# Mutations in a nanobody designed against an SCP2 domain-containing protein

Target, an SCP2 domain-containing protein from Halobacillus yeomjeoni: MVDFVYDWVTQVNDRNDLLPIWRERNLDLVLQTEHQSVNVAIDHSGVSLRPSQKDEAIFLKAPEDIIEELLRGEKKLTSISSNNCHIEGAYNHILFVESLLFLSSK

Starting nanobody, numbered sequentially along the chain: QVQLQESGGGLVQAGESLRLSCAASGGTSSIDILGWFRQAPGKEREFVASILTRLGTPYAMDFVKGRFTISRDNSKNTLYLQMNSLKPEDTAVYYCAAQGYLGNPKREEFYDYWGQGTQVTVSS

Predicted complex (target, then binder):
């Protein structure tokens, strides 16, 4: 899991066109499998793997291959069956994360 | 604690080459990015180039692309900046820096460790 999250963070931070999307956001995206958890911090400066201190978080629990497909933009977050992906968080943050995942793949 | 020490700065003529080195010590296995910044007199410090330690992937800003090459010697824990075709506008103090956690390579606020800097002066 860590390898493709590492690649995704690098890709997103290289995209100047994504800066307006996250400029006013300040949240964590916690990616979880049965055995691993990775925190992705999102703020106006970019995306990082720093340990979280943010009050608002999105939790995404799924098999590793599903998380990889999402990060590669091969599937939209809202198009994955709830049997294969569990997501928790404020609805507006969930929509923001879906937009980020989709746009970062282009 | 990670410590960074630059060397290899000096005075050169326009068109010449110079190689900067940065020795990294003190827990370097926890470093995700190594990079070079520079600060010209009266200007803000600016990002020059970086390398991902995991994959060795280099990245450099357009104003130095094709002229500067970043590289790393893992056996010596040494980061290099090869600077070719130097111009007077490359005159600056060059800093080695490191991110403990992967973040935006172009933003100073993601770099946790900094060297003292080495002066590069390019005369016409």
């Amino acid at each position: 899991m860590v390898d493709f999250v590492y690649d995704w963070v690098t890709q997103v931070n290289d995209r100047n066109d994504l800066l307006p999307i996250w400029r006013e956001r300040n949240l964590d995206l916690v990616l979880q499998t049965e055995h691993q958890s990775v925190n992705v911090a999102i703020d106006h400066s970019g995306v990082s793997l720093r340990p979280s201190q943010k009050d608002e978080a999105i939790f995404l629990k799924a098999p590793e291959d599903i998380i990889e497909e999402l990060l590669r933009g091969e599937k939209k977050l809202t198009s994955i069956s709830s049997n294969n992906c569990h997501i928790e968080g404020a609805y507006n943050h969930i929509l923001f994360v879906e937009s980020l995942l989709f746009l970062s793949s282009k | 604690q990670v410590q960074l020490q630059e060397s290899g700065g000096g005075l050169v003529q326009a068109g010449e080459s110079l190689r900067l080195s940065c020795a990294a010590s003190g827990g370097t296995s926890s470093i995700d990015i190594l990079g070079w910044f520079r600060q010209a007199p009266g200007k803000e410090r600016e990002f020059v180039a970086s390398i991902l330690t995991r994959l060795g992937t280099p990245y450099a800003m357009d104003f130095v692309k094709g002229r500067f090459t970043i590289s790393r010697d893992n056996s010596k824990n040494t980061l290099y900046l090869q600077m070719n075709s130097l111009k007077p506008e490359d005159t600056a103090v060059y800093y080695c820096a490191a991110q403990g956690y992967l973040g935006n390579p172009k933003r100073e606020e993601f770099y946790d460790y900094w060297g003292q800097g080495t002066q590069v002066t390019v005369s016409s």

All structures and outcomes here are computational predictions, not experimental measurements.

## 1. L102W

Binder L102, in CDR3, rests against target Y6, V9 and L49 and forms a backbone hydrogen bond with L49. If L102W were made, binding would probably be severely compromised. The candidate has no reliable modelled pose, possibly because the indole is too bulky for this hydrophobic patch.

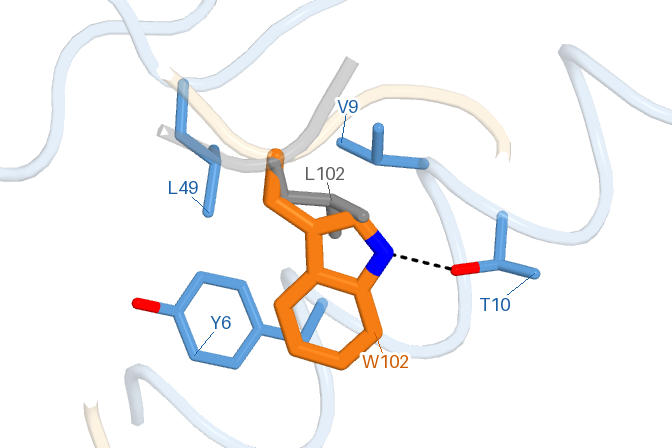
L102W beside target Y6, V9, T10 and L49, with the old side chain gray, the new one orange and target residues blue. The close-ups each come from a single predicted structure, whose polar contacts are dashed; only those that persist from model to model count as bonds in the text.

## 2. L52M and D112S

Binder L52 (CDR2) contacts target Y6, while D112 (CDR3) forms a salt bridge with target R50. On this prediction, L52M with D112S would make binding much weaker. The complex is poorly defined. Serine cannot supply the charge that pairs with R50, but methionine may share the blame.

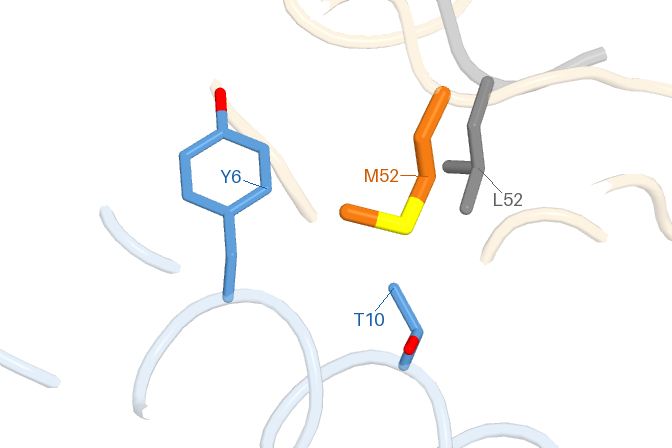
L52M beside target Y6 and T10.

## 3. Y59A

Binder Y59, in CDR2, lies against target D14. With Y59A, predicted binding is essentially unaffected, and the starting design is kept. A59 has no persistent target contact, binder F110 gains one with target G46, and binder K106 loses its hydrogen bond to target N16. The tyrosine ring appears dispensable.

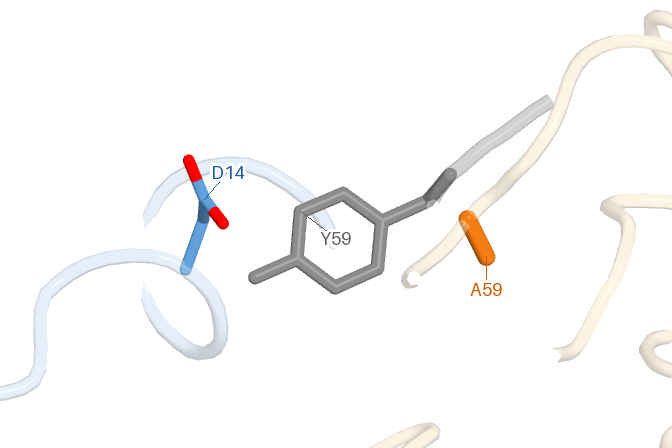
Y59A beside target D14.

## 4. L102V

This mutation shortens the binder leucine that meets target Y6, V9 and L49. With L102V in place, predicted binding falls sharply. No dependable pose emerges. Valine is hydrophobic too, so the site probably depends on leucine's reach and shape.

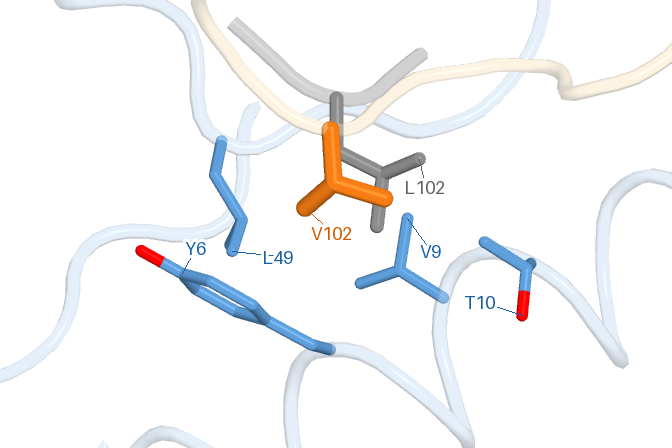
L102V beside target Y6, V9, T10 and L49.

## 5. D32G and R54N

Binder D32 (CDR1) and R54 (CDR2) both touch target Y6, and R54 forms a salt bridge with target D3. For the binder carrying D32G and R54N, predicted association is strongly disfavored relative to the best design so far. Its placement is uncertain. Losing the charge opposite D3 could matter, as could losing the aspartate, and this pair cannot separate the two.

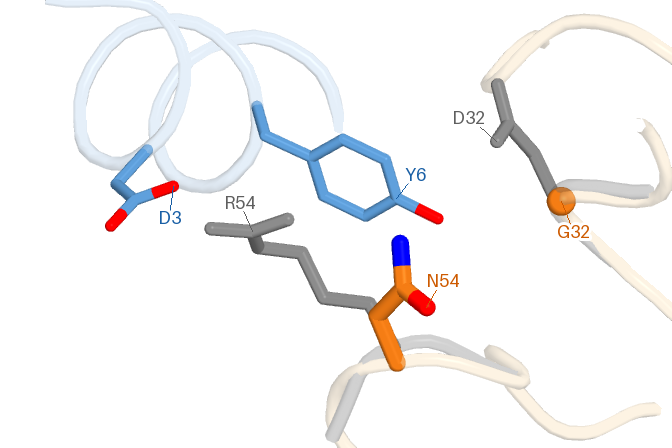
D32G and R54N, overlaid on the earlier pose, beside target D3 and Y6.

## 6. G103Y

The backbone of binder G103, in CDR3, hydrogen-bonds to N13 on a target helix. If G103Y were made, binding would probably be greatly impaired. The model cannot place this candidate reliably. Glycine may allow a close approach or a backbone turn that larger residues obstruct.

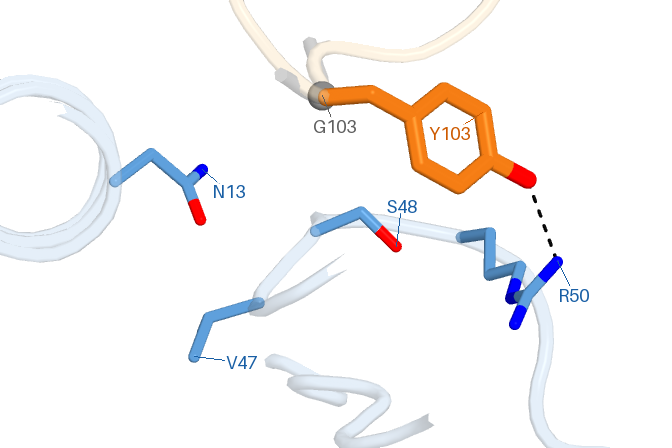
G103Y beside target N13, V47, S48 and R50.

## 7. D32L and G103T

These mutations replace the binder aspartate against target Y6 and the glycine bonded to target N13. On this prediction, D32L with G103T would make binding far weaker. The pose is unresolved. The result fits a need for glycine at 103, although D32L could also be responsible.

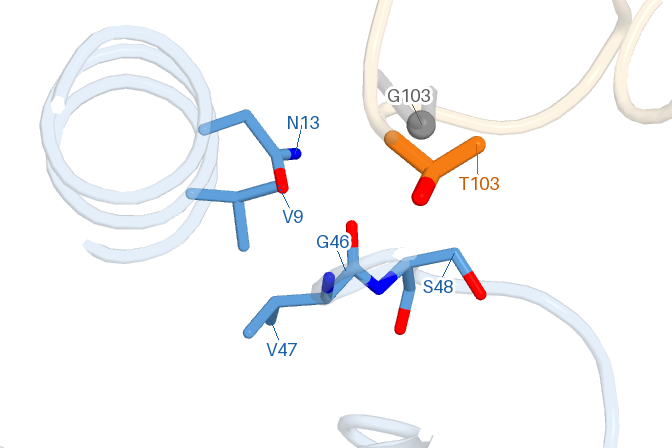
G103T, overlaid on the earlier pose, beside target V9, N13, G46, V47 and S48.

## 8. D32N

Binder D32, which touches target Y6, becomes an amide of similar size. The predicted result of D32N is poorer binding, though the loss is less severe than for the paired mutations involving this position. No trustworthy pose results. The carboxylate may help this design, but its contact with Y6 does not establish how.

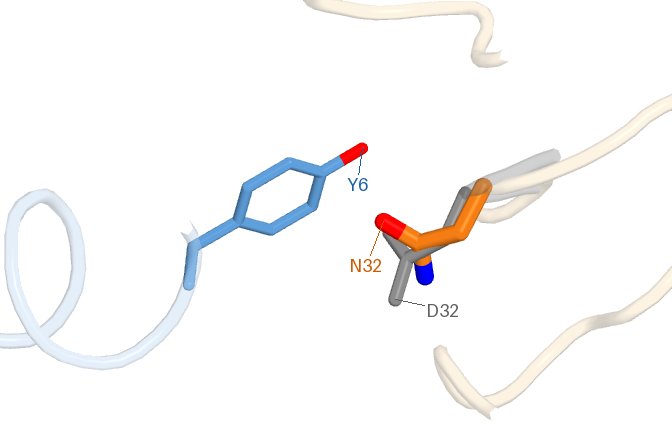
D32N beside target Y6.

## 9. N104L

Binder N104, in CDR3, sits against target N13. With N104L in place, predicted binding drops steeply. The binding geometry is uncertain. Leucine is close in size but its side chain cannot hydrogen-bond, which suggests that this spot prefers a polar amide.

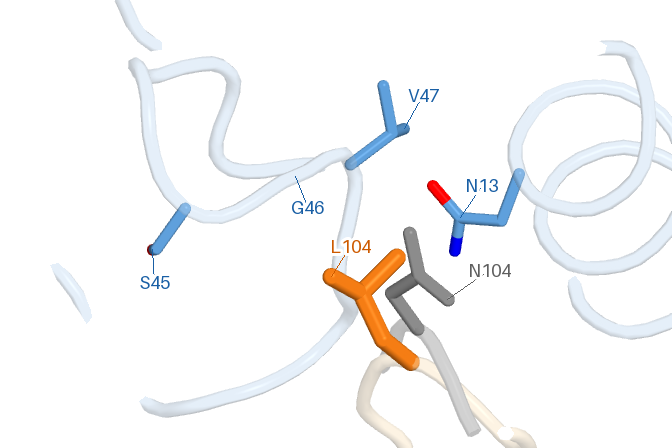
N104L beside target N13, S45, G46 and V47.

## 10. L102A

Here the binder leucine facing target Y6, V9 and L49 is trimmed to a methyl side chain. For the binder carrying L102A, predicted association is far less favorable than for the best design so far. No pose is well supported. With larger and smaller replacements both faring badly, a close fit to leucine is the likely explanation.

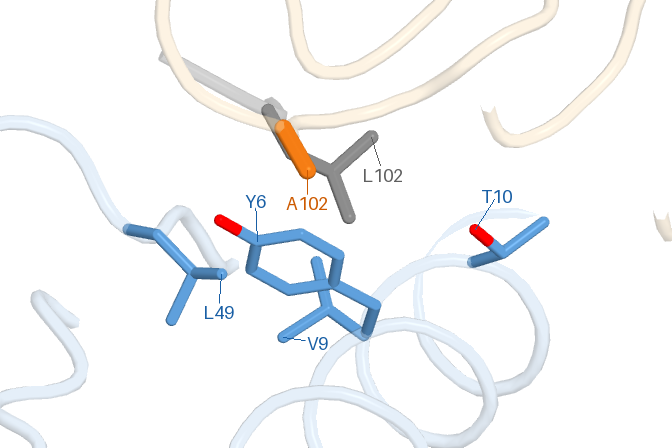
L102A beside target Y6, V9, T10 and L49.

## 11. L55I

Binder L55, in CDR2, only grazes target D7. If L55I were made, binding would probably be about the same, so the starting design stays. I55 makes no lasting target contact, while binder F110 gains one with target G46. Neither hydrophobic isomer seems to offer much to an aspartate.

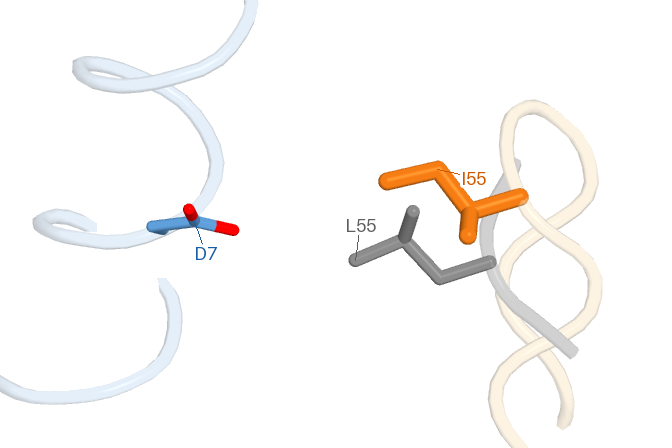
L55I beside target D7.

## 12. L55K

The same binder leucine, at the margin of target D7, becomes lysine. On this prediction, L55K would make binding stronger, and it is carried forward in the best design so far. K55 forms a salt bridge with D7, although binder K106 loses its hydrogen bond to target N16. A long, positively charged side chain probably exploits an acidic group that leucine and isoleucine leave unused.

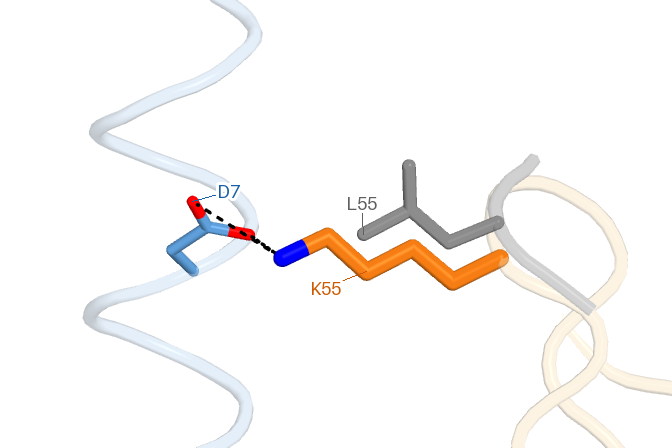
L55K beside target D7.

## 13. R107V and F110P

In CDR3 of the L55K design, R107 contacts target S45, and F110 lies across target S45, G46, S48 and R50. The predicted result of R107V with F110P is greatly improved binding, and both join K55 in the best design so far.

V107 keeps the S45 contact, while P110 gives up the ring's packing and makes a backbone hydrogen bond to R50. Elsewhere, binder K55 gains contact with target Y6, binder L102 reaches target T10, and binder K106 hydrogen-bonds to the backbone of target D14. Binder D32 loses its packing and a hydrogen bond with Y6. Proline may stiffen CDR3, or the smaller side chains may let it settle closer, but neither mutation can be credited alone.

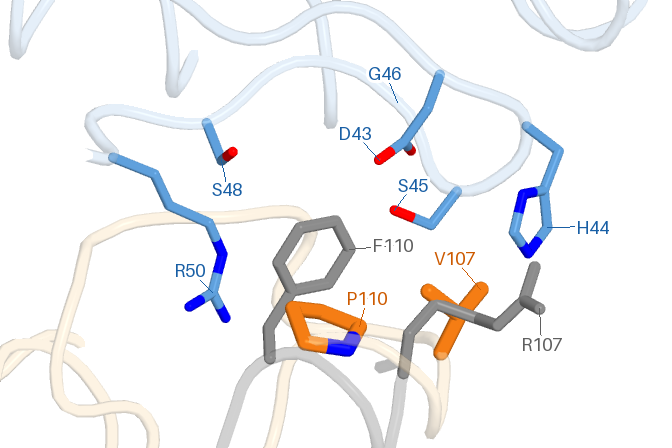
R107V and F110P beside target D43, H44, S45, G46, S48 and R50.

## 14. L52H and N104A

Binder L52 now only brushes target Y6 and T10, while N104 touches target N13 and hydrogen-bonds to the backbone of target S45. With L52H and N104A in place, predicted binding falls far below the best design so far. The pose is unreliable. Alanine, like leucine earlier, lacks the hydrogen-bonding amide at 104, though the histidine may also contribute.

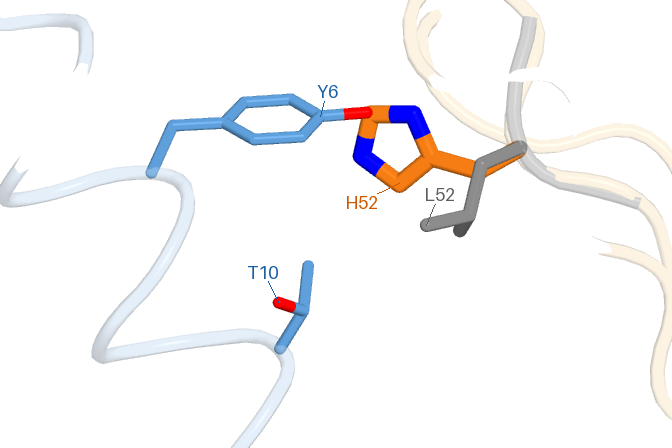
L52H, overlaid on the earlier pose, beside target Y6 and T10.

## 15. G103L and N104D

Binder G103 and N104 both meet target N13, and N104 also bonds to the target S45 backbone. For the binder carrying G103L and N104D, predicted association is heavily disfavored relative to the best design so far. The model finds no convincing arrangement. Leucine may crowd the glycine site, and aspartate loses the amide's hydrogen-bond donor, so either could account for the decline.

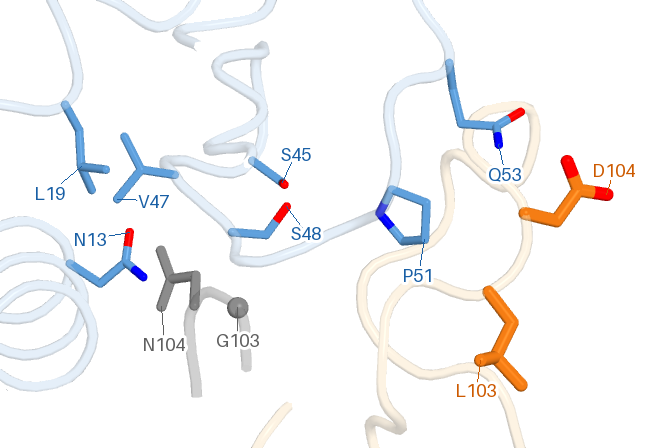
G103L and N104D, overlaid on the earlier pose, beside target N13, L19, S45, V47, S48, P51 and Q53.

## 16. Y101D

Binder Y101, in CDR3, covers L49, R50 and P51 in a target loop. If Y101D were made, binding would probably be badly compromised. The complex cannot be modelled with confidence. Although aspartate could in principle pair with R50, this stretch seems to need a broad packing surface more than a charge.

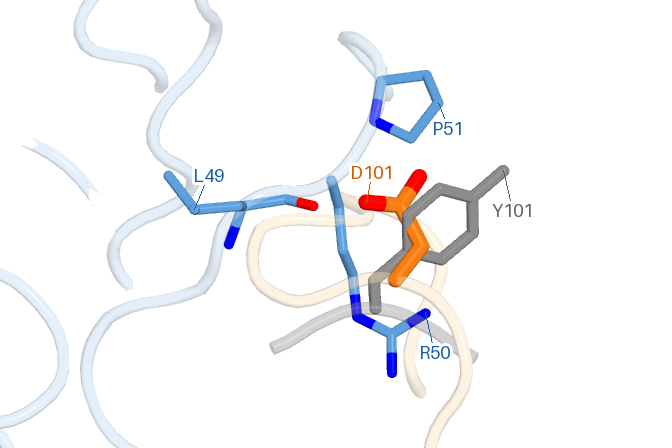
Y101D, overlaid on the earlier pose, beside target L49, R50 and P51.

## What the predictions favor

The best design overall carries L55K, R107V and F110P. It has a confidently modelled interface and is predicted to bind far better than the starting nanobody.

Final sequence: QVQLQESGGGLVQAGESLRLSCAASGGTSSIDILGWFRQAPGKEREFVASILTRKGTPYAMDFVKGRFTISRDNSKNTLYLQMNSLKPEDTAVYYCAAQGYLGNPKVEEPYDYWGQGTQVTVSS

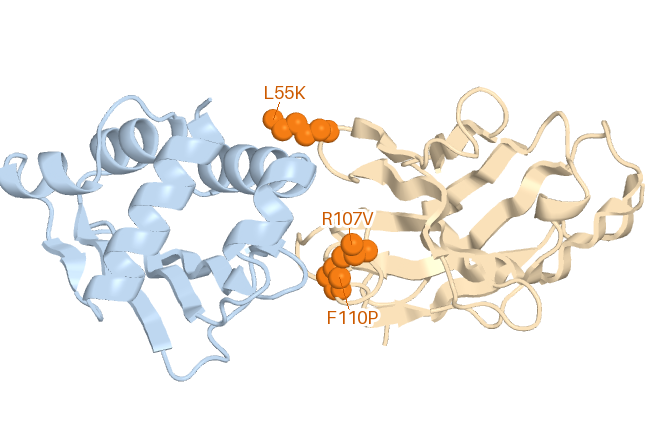
The final complex, with the target pale blue, the binder pale orange and side chains that differ from the start as orange spheres.

The predictions favor an interface centered on binder residues 101–104: tyrosine at 101 over target L49–P51, leucine at 102 against target Y6, V9, T10 and L49, glycine at 103 beside target N13, and asparagine at 104 between target N13 and S45.

Around this core, they favor complementary charges. Binder K55 opposite target D7 has the clearest support. Binder R54 pairs with target D3 and binder D112 with target R50, but both were changed only alongside other mutations. The compact V107 and P110 are favored as a pair near target S45 and R50, while binder Y59 appears optional.

The changes to avoid are resizing L102, adding a side chain at 103, removing the amide at 104 and replacing the ring at 101 with a short acid. Binder D32 also merits caution, since neutralizing it weakens predicted binding in the starting design, even though it makes no steady target contact in the final one.